# Antibody Fv designs against an MchS3 family protein

Target, an MchS3 family protein from Erwiniaceae: MIRVALLLLVTSSSAHAMSLEEDLEKVTYFSWGNDGFIAQQSEGKRLYEKILSSEKSENLFLKIINSASATNESKLYAACGLSIINKNRIDEFVMARGFVTVLQGDILRKENFAGRIAKIKEKGCEG

Starting Fv (heavy chain H: and light chain L:, each numbered sequentially; target residues carry no prefix): VH: QVQLVQSGAELKKPGSSVKVSCKASGYTSPEDSMNWVKQAPGQGLEWIGRIWPSTGKIHYNQDFKDKATLTVDKSTNTAYMELSSLRSEDTAVYYCARYHIPISVDWGQGTLVTVSS VL: DIQMTQSPSTLSASVGDRVTITCKASENDDGVASWYQQKPGKAPKLLIYGTDDLHTGVPSRFSGSGSGTDFTLTISSLQPDDFATYYCGQMSIKRVTFGQGTKVEVK

Co-folded model of the target and the binder:
Amino acid sequence: MIRVALLLLVTSSSAHAMSLEEDLEKVTYFSWGNDGFIAQQSEGKRLYEKILSSEKSENLFLKIINSASATNESKLYAACGLSIINKNRIDEFVMARGFVTVLQGDILRKENFAGRIAKIKEKGCEG
Amino acid sequence: QVQLVQSGAELKKPGSSVKVSCKASGYTSPEDSMNWVKQAPGQGLEWIGRIWPSTGKIHYNQDFKDKATLTVDKSTNTAYMELSSLRSEDTAVYYCARYHIPISVDWGQGTLVTVSS
Amino acid sequence: DIQMTQSPSTLSASVGDRVTITCKASENDDGVASWYQQKPGKAPKLLIYGTDDLHTGVPSRFSGSGSGTDFTLTISSLQPDDFATYYCGQMSIKRVTFGQGTKVEVK
Repeated sequence: MIRVALLLLVTSSSAHAMSLEEDLEKVTYFSWGNDGFIAQQSEGKRLYEKILSSEKSENLFLKIINSASATNESKLYAACGLSIINKNRIDEFVMARGFVTVLQGDILRKENFAGRIAKIKEKGCEG
Repeated sequence: QVQLVQSGAELKKPGSSVKVSCKASGYTSPEDSMNWVKQAPGQGLEWIGRIWPSTGKIHYNQDFKDKATLTVDKSTNTAYMELSSLRSEDTAVYYCARYHIPISVDWGQGTLVTVSS
Repeated sequence: DIQMTQSPSTLSASVGDRVTITCKASENDDGVASWYQQKPGKAPKLLIYGTDDLHTGVPSRFSGSGSGTDFTLTISSLQPDDFATYYCGQMSIKRVTFGQGTKVEVK
């Protein structure tokens, strides 16, 4: 009963969003814009935009940030979303350790996760 | 883990062509690419190019753009590399390699192509 | 056109030795490096990705380091299974570049 109530936040209206969120959690690099992948959005950015347009976007991004199984890169996408929706929630829930792989142009780079989170908090992901 | 199985060894005459296949079990992301690598006898690894099975897009090493043609059959999960106008310097083992950005690369067993008159 | 230059090209070593192989990229793009092991007649095998991350199942005596243009593979205590040829590589969306290889052979 109690366990079912928590799991059934996957309502019919949010079942697809739960699937999108689970897919975003698995991305292994962070990319913004059409960097390097045949001038098209990365799968991570595409999933991010679909989640951002969801009525449950804040809750889904928070779930990603708090997920033990989500990649650090997926948490960058979640921080990007929260920087638009409710910037204060980034400070509250992100514990940034380790590194992230970032695609810039056609080059994969390794960046400090905490440093990239700090940039997102200050300037968002556009700039 | 992805397993890559390549077609068998080929003995070819100069001027002919060859098509090497690489069958993959399980693609997990549209962004995974299939890469082809040449290793001439006693030599190092030389990247030929890559193809994304999801879109059919290709990047070639400039040195191979007139030598190699990469294709994919999504229905059978099989990538192909065709080498044209074979010469003795094309004698090599050719590997396919699946790149899972940025975490892993899985290699096929290699296909020996021998070009001999 | 980024080129990767490895050194040394051949290294003679004994079991238990600390082995260091270096790889230098011709341009500083702040990219990451990968390291591969190849034994005669076998396909290459990934050891290190992301400059310093061990691939699953790779023994902890292998480590990677570096940044900018300079990358290093270290084997802290060489084992009999480690006599092989090692390649560095740098992968991007548009290209893959390999170093020329370093053969580690029995002294």

All structures and effects were computed, not measured, with each effect taken from a comparison of predicted interfaces.

## The CDR3 loops and their neighbours

Design 1, with H:Y99R and L:S92G, was predicted to underperform the parent sequence, at this point the starting Fv. H:Y99 had only grazed target L108, while L:S92 had packed against D106 and I107. The variant could not be placed reliably, so its new contacts were unknown. A charge near a leucine or a more flexible CDR-L3 could each have been costly, and the pair was dropped.

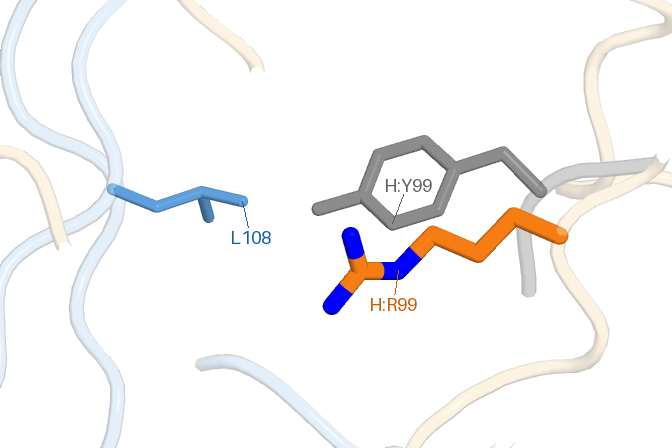
H:Y99R near target L108, overlaid on the parent's pose, with the old side chain gray, the new one orange and target residues blue. The close-ups each come from a single predicted structure, whose polar contacts are dashed; some don't hold up in repeat predictions, and the text doesn't count them.

Design 2 combined L:D30K, L:D53H and L:I93Y, and their predicted effect was to weaken binding. L:D30 and L:D53 had formed salt bridges with target R109 and K110, respectively. L:I93 had packed on L103 and D106, sharing a backbone hydrogen bond with the latter. No dependable pose emerged, but removing acids from a basic patch and setting a lysine beside an arginine were plausible penalties. The parent stayed.

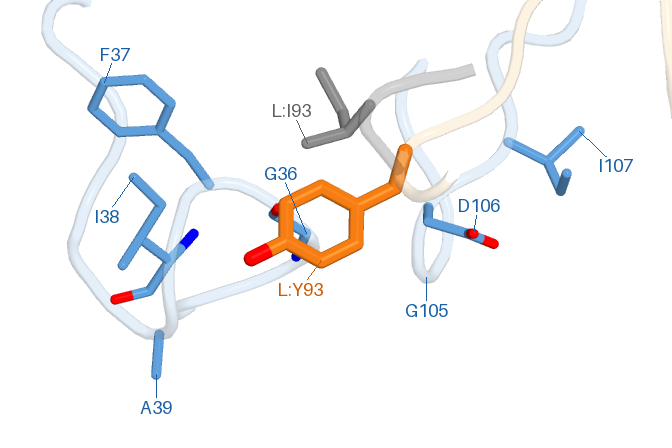
L:I93Y overlaid on the parent's pose, near target F37, I38, D106 and I107.

Design 3, carrying H:P30G and H:P102R, was expected to bind less avidly than the parent sequence. H:P30 had made slight contact with target E43, and H:P102 had rested against T28 and T101. The new binding mode was uncertain. Proline restricts the backbone, so losing it from both CDR-H1 and CDR-H3 may have loosened the loops. Neither swap was kept.

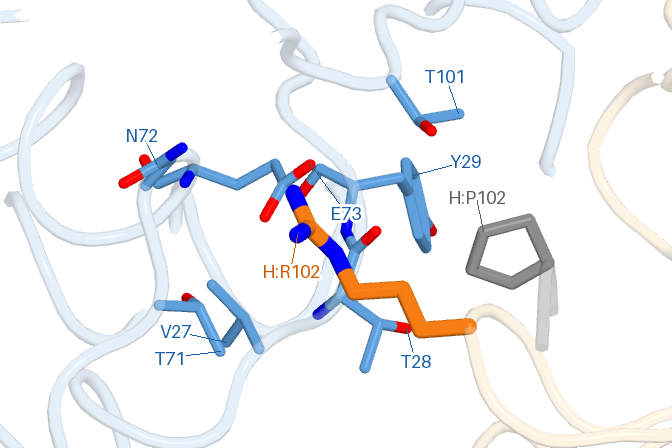
H:P102R overlaid on the parent's pose, near target T28, Y29 and T101.

Design 4 made the swaps H:E31N, H:I103Q and L:D52Q, and was modelled as a looser binder than the parent sequence. H:E31 had hydrogen-bonded to target Y29 and the backbone of E43, H:I103 had packed on T28, and L:D52 had paired with K110. Amides can still form hydrogen bonds but cannot supply a salt bridge. With no trustworthy pose, the loss could not be traced to one position, and the design was set aside.

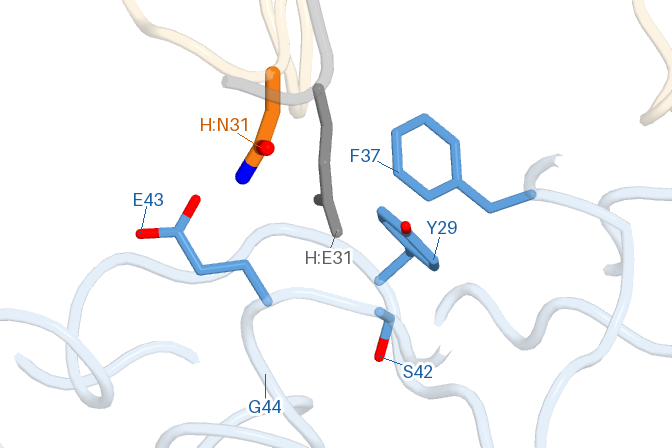
H:E31N overlaid on the parent's pose, near target Y29, S42 and E43.

## Around target D106 and K110

In design 5, the L:S92A variant was predicted to perform better against the target than the parent sequence. The serine in CDR-L3 had packed on target D106 and I107, whereas the alanine touched them only lightly, so added contact did not explain the gain. Alanine may have avoided partly burying a hydroxyl while restraining the backbone more than the glycine of design 1. This became the parent sequence.

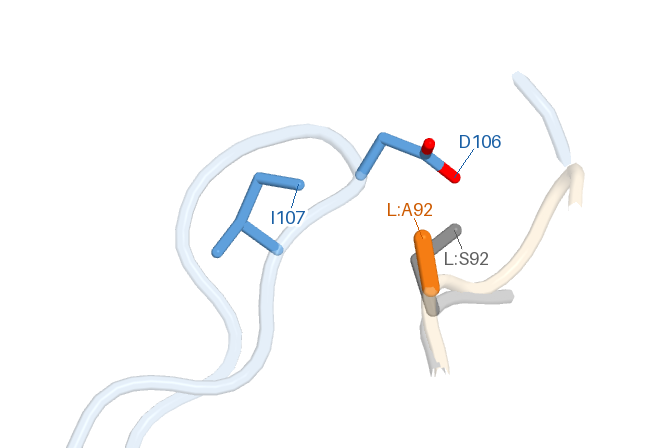
L:S92A beside target D106 and I107.

Design 6, with H:H100Q and L:I93L, fell far short of the parent sequence in predicted binding. H:H100 had just brushed target T28. L:I93 had packed on F37, L103 and D106 while its backbone hydrogen-bonded to D106. Leucine keeps the hydrophobicity of isoleucine but moves the branch point, which might have disturbed that fit. The pose was unreliable and the histidine swap could equally have mattered, so both were discarded without a clear cause.

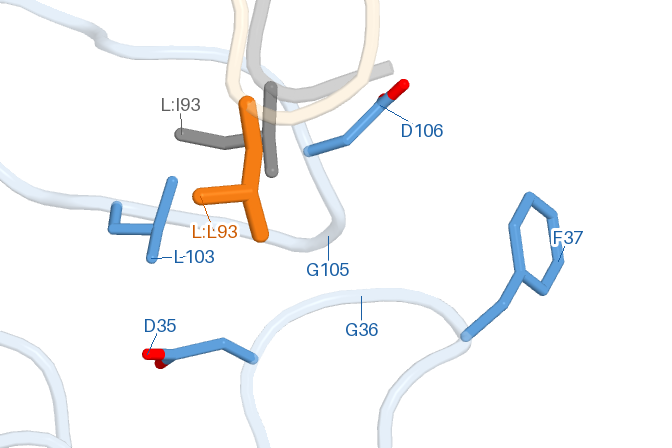
L:I93L near target F37, L103 and D106.

Design 7 paired H:H59G with L:D53W, and the computed effect was to weaken binding greatly. H:H59 in CDR-H2 had lain at the edge of target F37, and L:D53 in CDR-L2 had formed a salt bridge with K110. No convincing complex was obtained. As in design 2, an acid facing K110 had gone, although here too it was not the only change. The parent was retained.

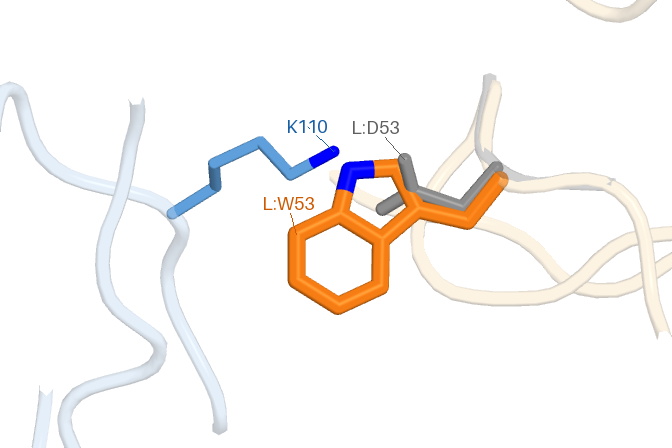
L:D53W overlaid on the parent's pose, beside target K110.

Design 8, carrying L:D52I, L:D53G and L:K94Y, was expected to bind far less avidly than the parent sequence. Both aspartates had paired with target K110, while L:K94 had packed on F37 and D106 and hydrogen-bonded to D106 through its backbone. The variant found no settled position. Leaving K110 without either counter-charge was a likely contributor, and none of the swaps went forward.

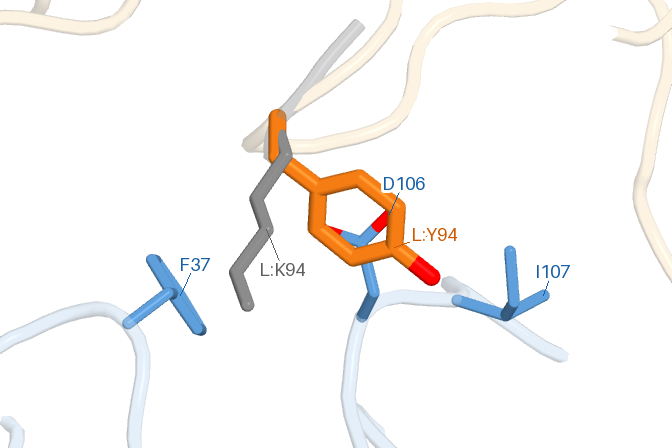
L:K94Y overlaid on the parent's pose, near target F37, D106 and I107.

## CDR-H1, CDR-H2 and the target's F37–E43 stretch

Design 9 introduced H:E31D, H:I103Y and H:S104T, and was modelled as a tighter binder than the parent sequence. H:D31 kept the glutamate's hydrogen bonds to target Y29 and the E43 backbone, and added packing on S42. H:Y103 touched T28 less than the isoleucine had, and H:104 made no lasting target contact as either residue. Elsewhere, H:P30 now packed on E43, and H:K57 packed on A39 and hydrogen-bonded to its backbone. The shorter acid may have let CDR-H1 sit closer, but its share of the gain was not isolated. All three swaps entered the parent sequence.

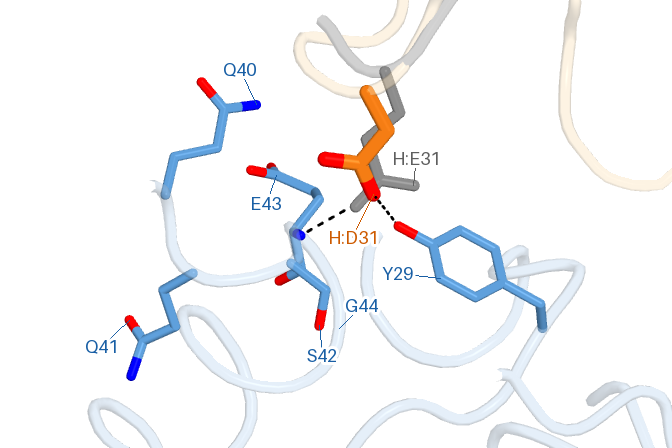
H:E31D among target Y29, S42 and E43.

In design 10, the H:P30L variant was predicted to perform far worse against the target than the parent sequence. Despite its greater size, the leucine only skimmed target E43, where the proline had packed. H:S29 gained a hydrogen bond to E43, but H:D31 came close to that residue's like charge, and H:K57 lost its hold on A39. The proline probably set the shape of CDR-H1, a reading also consistent with the glycine in design 3. It was left in place.

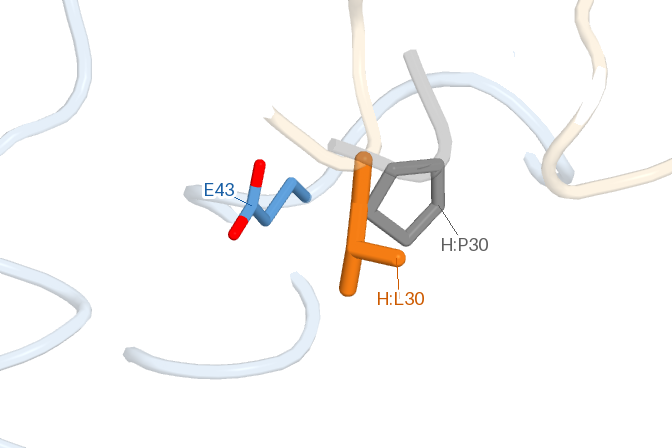
H:P30L beside target E43.

Design 11, with H:S54H, L:G31L and L:I93E, was predicted to underperform the parent sequence by a wide margin. H:S54 had lightly touched target Q40, and L:G31 had done the same with I107 and L108. L:I93 had packed on I38, L103 and D106. The new pose was in doubt, but larger residues could have crowded the first two sites, and a glutamate between hydrophobic side chains and an aspartate seemed a poor match. The parent was unchanged.

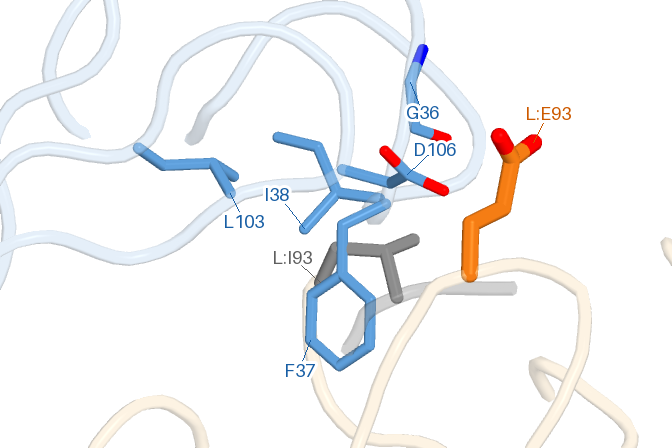
L:I93E near target I38, L103 and D106.

Design 12 combined H:T55D and L:D29N, and their predicted effect was to strengthen binding. H:T55 had packed on and hydrogen-bonded to target Q40, whereas the aspartate merely brushed Q41. L:N29 preserved the packing on I107 and the backbone hydrogen bond to R109, neither of which required a charge. H:K57 exchanged its A39 contacts for packing on F37, and H:H100 gained a hydrogen bond to T28. Any benefit may have come from this resettling, since neither swapped residue gained a substantial contact. Both were carried into the parent sequence.

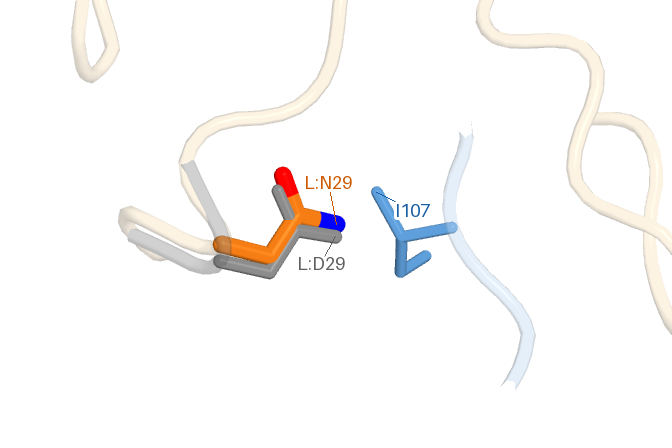
L:D29N beside target I107.

## CDR-H2 and the light-chain contacts

Design 13, carrying H:K57R and L:I93K, was expected to bind much less avidly than the parent sequence. H:K57 had packed on target F37 and I38, and L:I93 on L103 and D106. The complex could not be modelled with confidence. A lysine might in principle have paired with D106, but it lacked the compact hydrophobic shape of isoleucine, and arginine's broader tip may also have fitted poorly. The pair was dropped.

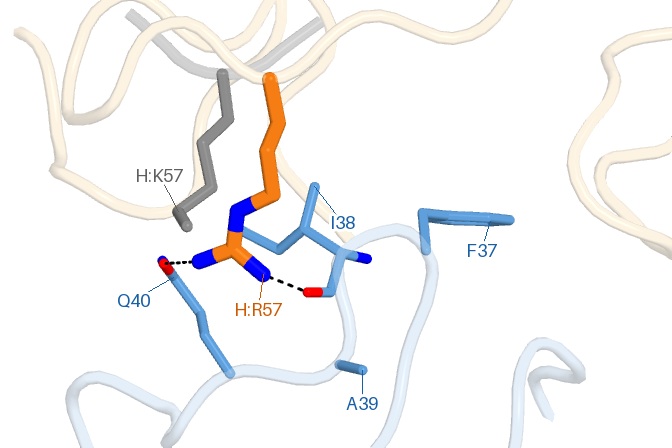
H:K57R near target F37, I38, A39 and Q40.

Design 14 made the swaps L:G50L, L:D52R and L:I93W, and was modelled as a far looser binder than the parent sequence. L:G50 lost its backbone hydrogen bond to target K110, with the leucine only grazing K110 and T101. L:R52 gave up the salt bridge and scarcely reached K110. L:W93 kept the isoleucine's contacts and added packing on Q40, as did H:W52. However, the backbone bond between L:V32 and L108 disappeared, along with the H:H100 bond to T28 and the H:K57 packing on F37. The extra aromatic contact apparently could not offset these losses, and the parent stood.

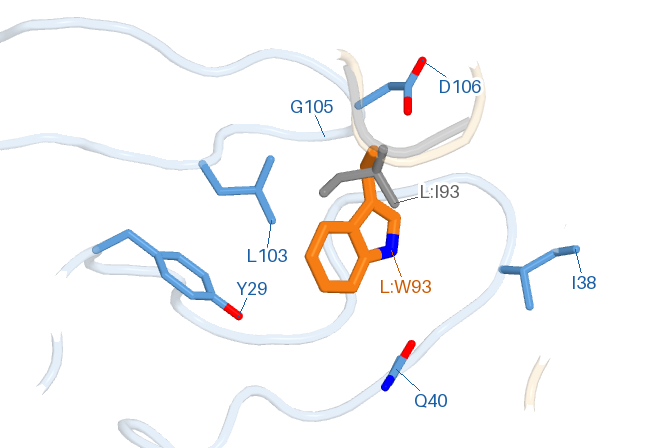
L:I93W near target Q40, L103 and D106.

## The resulting Fv

Design 12 was the best overall, carrying H:E31D, H:T55D, H:I103Y, H:S104T, L:D29N and L:S92A. It was predicted to bind far better than the starting Fv, with moderate confidence in the modelled interface.

Final sequence: VH: QVQLVQSGAELKKPGSSVKVSCKASGYTSPDDSMNWVKQAPGQGLEWIGRIWPSDGKIHYNQDFKDKATLTVDKSTNTAYMELSSLRSEDTAVYYCARYHIPYTVDWGQGTLVTVSS VL: DIQMTQSPSTLSASVGDRVTITCKASENNDGVASWYQQKPGKAPKLLIYGTDDLHTGVPSRFSGSGSGTDFTLTISSLQPDDFATYYCGQMAIKRVTFGQGTKVEVK

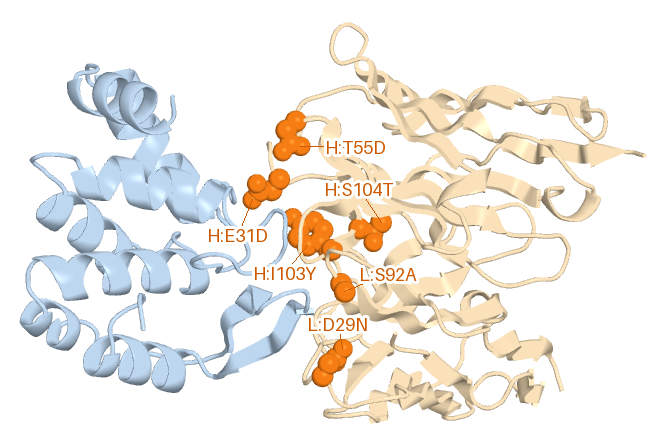
The whole final complex, with the target pale blue, the binder pale orange and side chains that differ from the start as orange spheres.

## What the target wanted from a binder

The predictions favored a light chain that followed the target's D106–K110 segment, with backbone hydrogen bonds from L:I93 and L:K94 to D106, L:V32 to L108, L:N29 to R109 and L:G50 to K110. Acids at L:52 and L:53 suited K110, and L:D30 lay against R109, while L:29 could be neutral. Alanine was preferred to serine at L:92. Isoleucine at L:93 fitted against L103, and every design replacing it fared worse, though always alongside other swaps.

On the heavy chain, the predictions favored a proline at H:30 against E43, a short acid at H:31 bonding to Y29 and the E43 backbone, and lysine at H:57 across F37 and I38. H:H100, H:I101 and H:P102 covered T28, Y29, L108 and T101. The clearest thing to avoid was leucine in place of H:P30. On the less direct evidence of combined swaps, the predictions also disfavored removing or reversing the negative charges facing R109 and K110, and adding bulk at L:G31 or L:G50.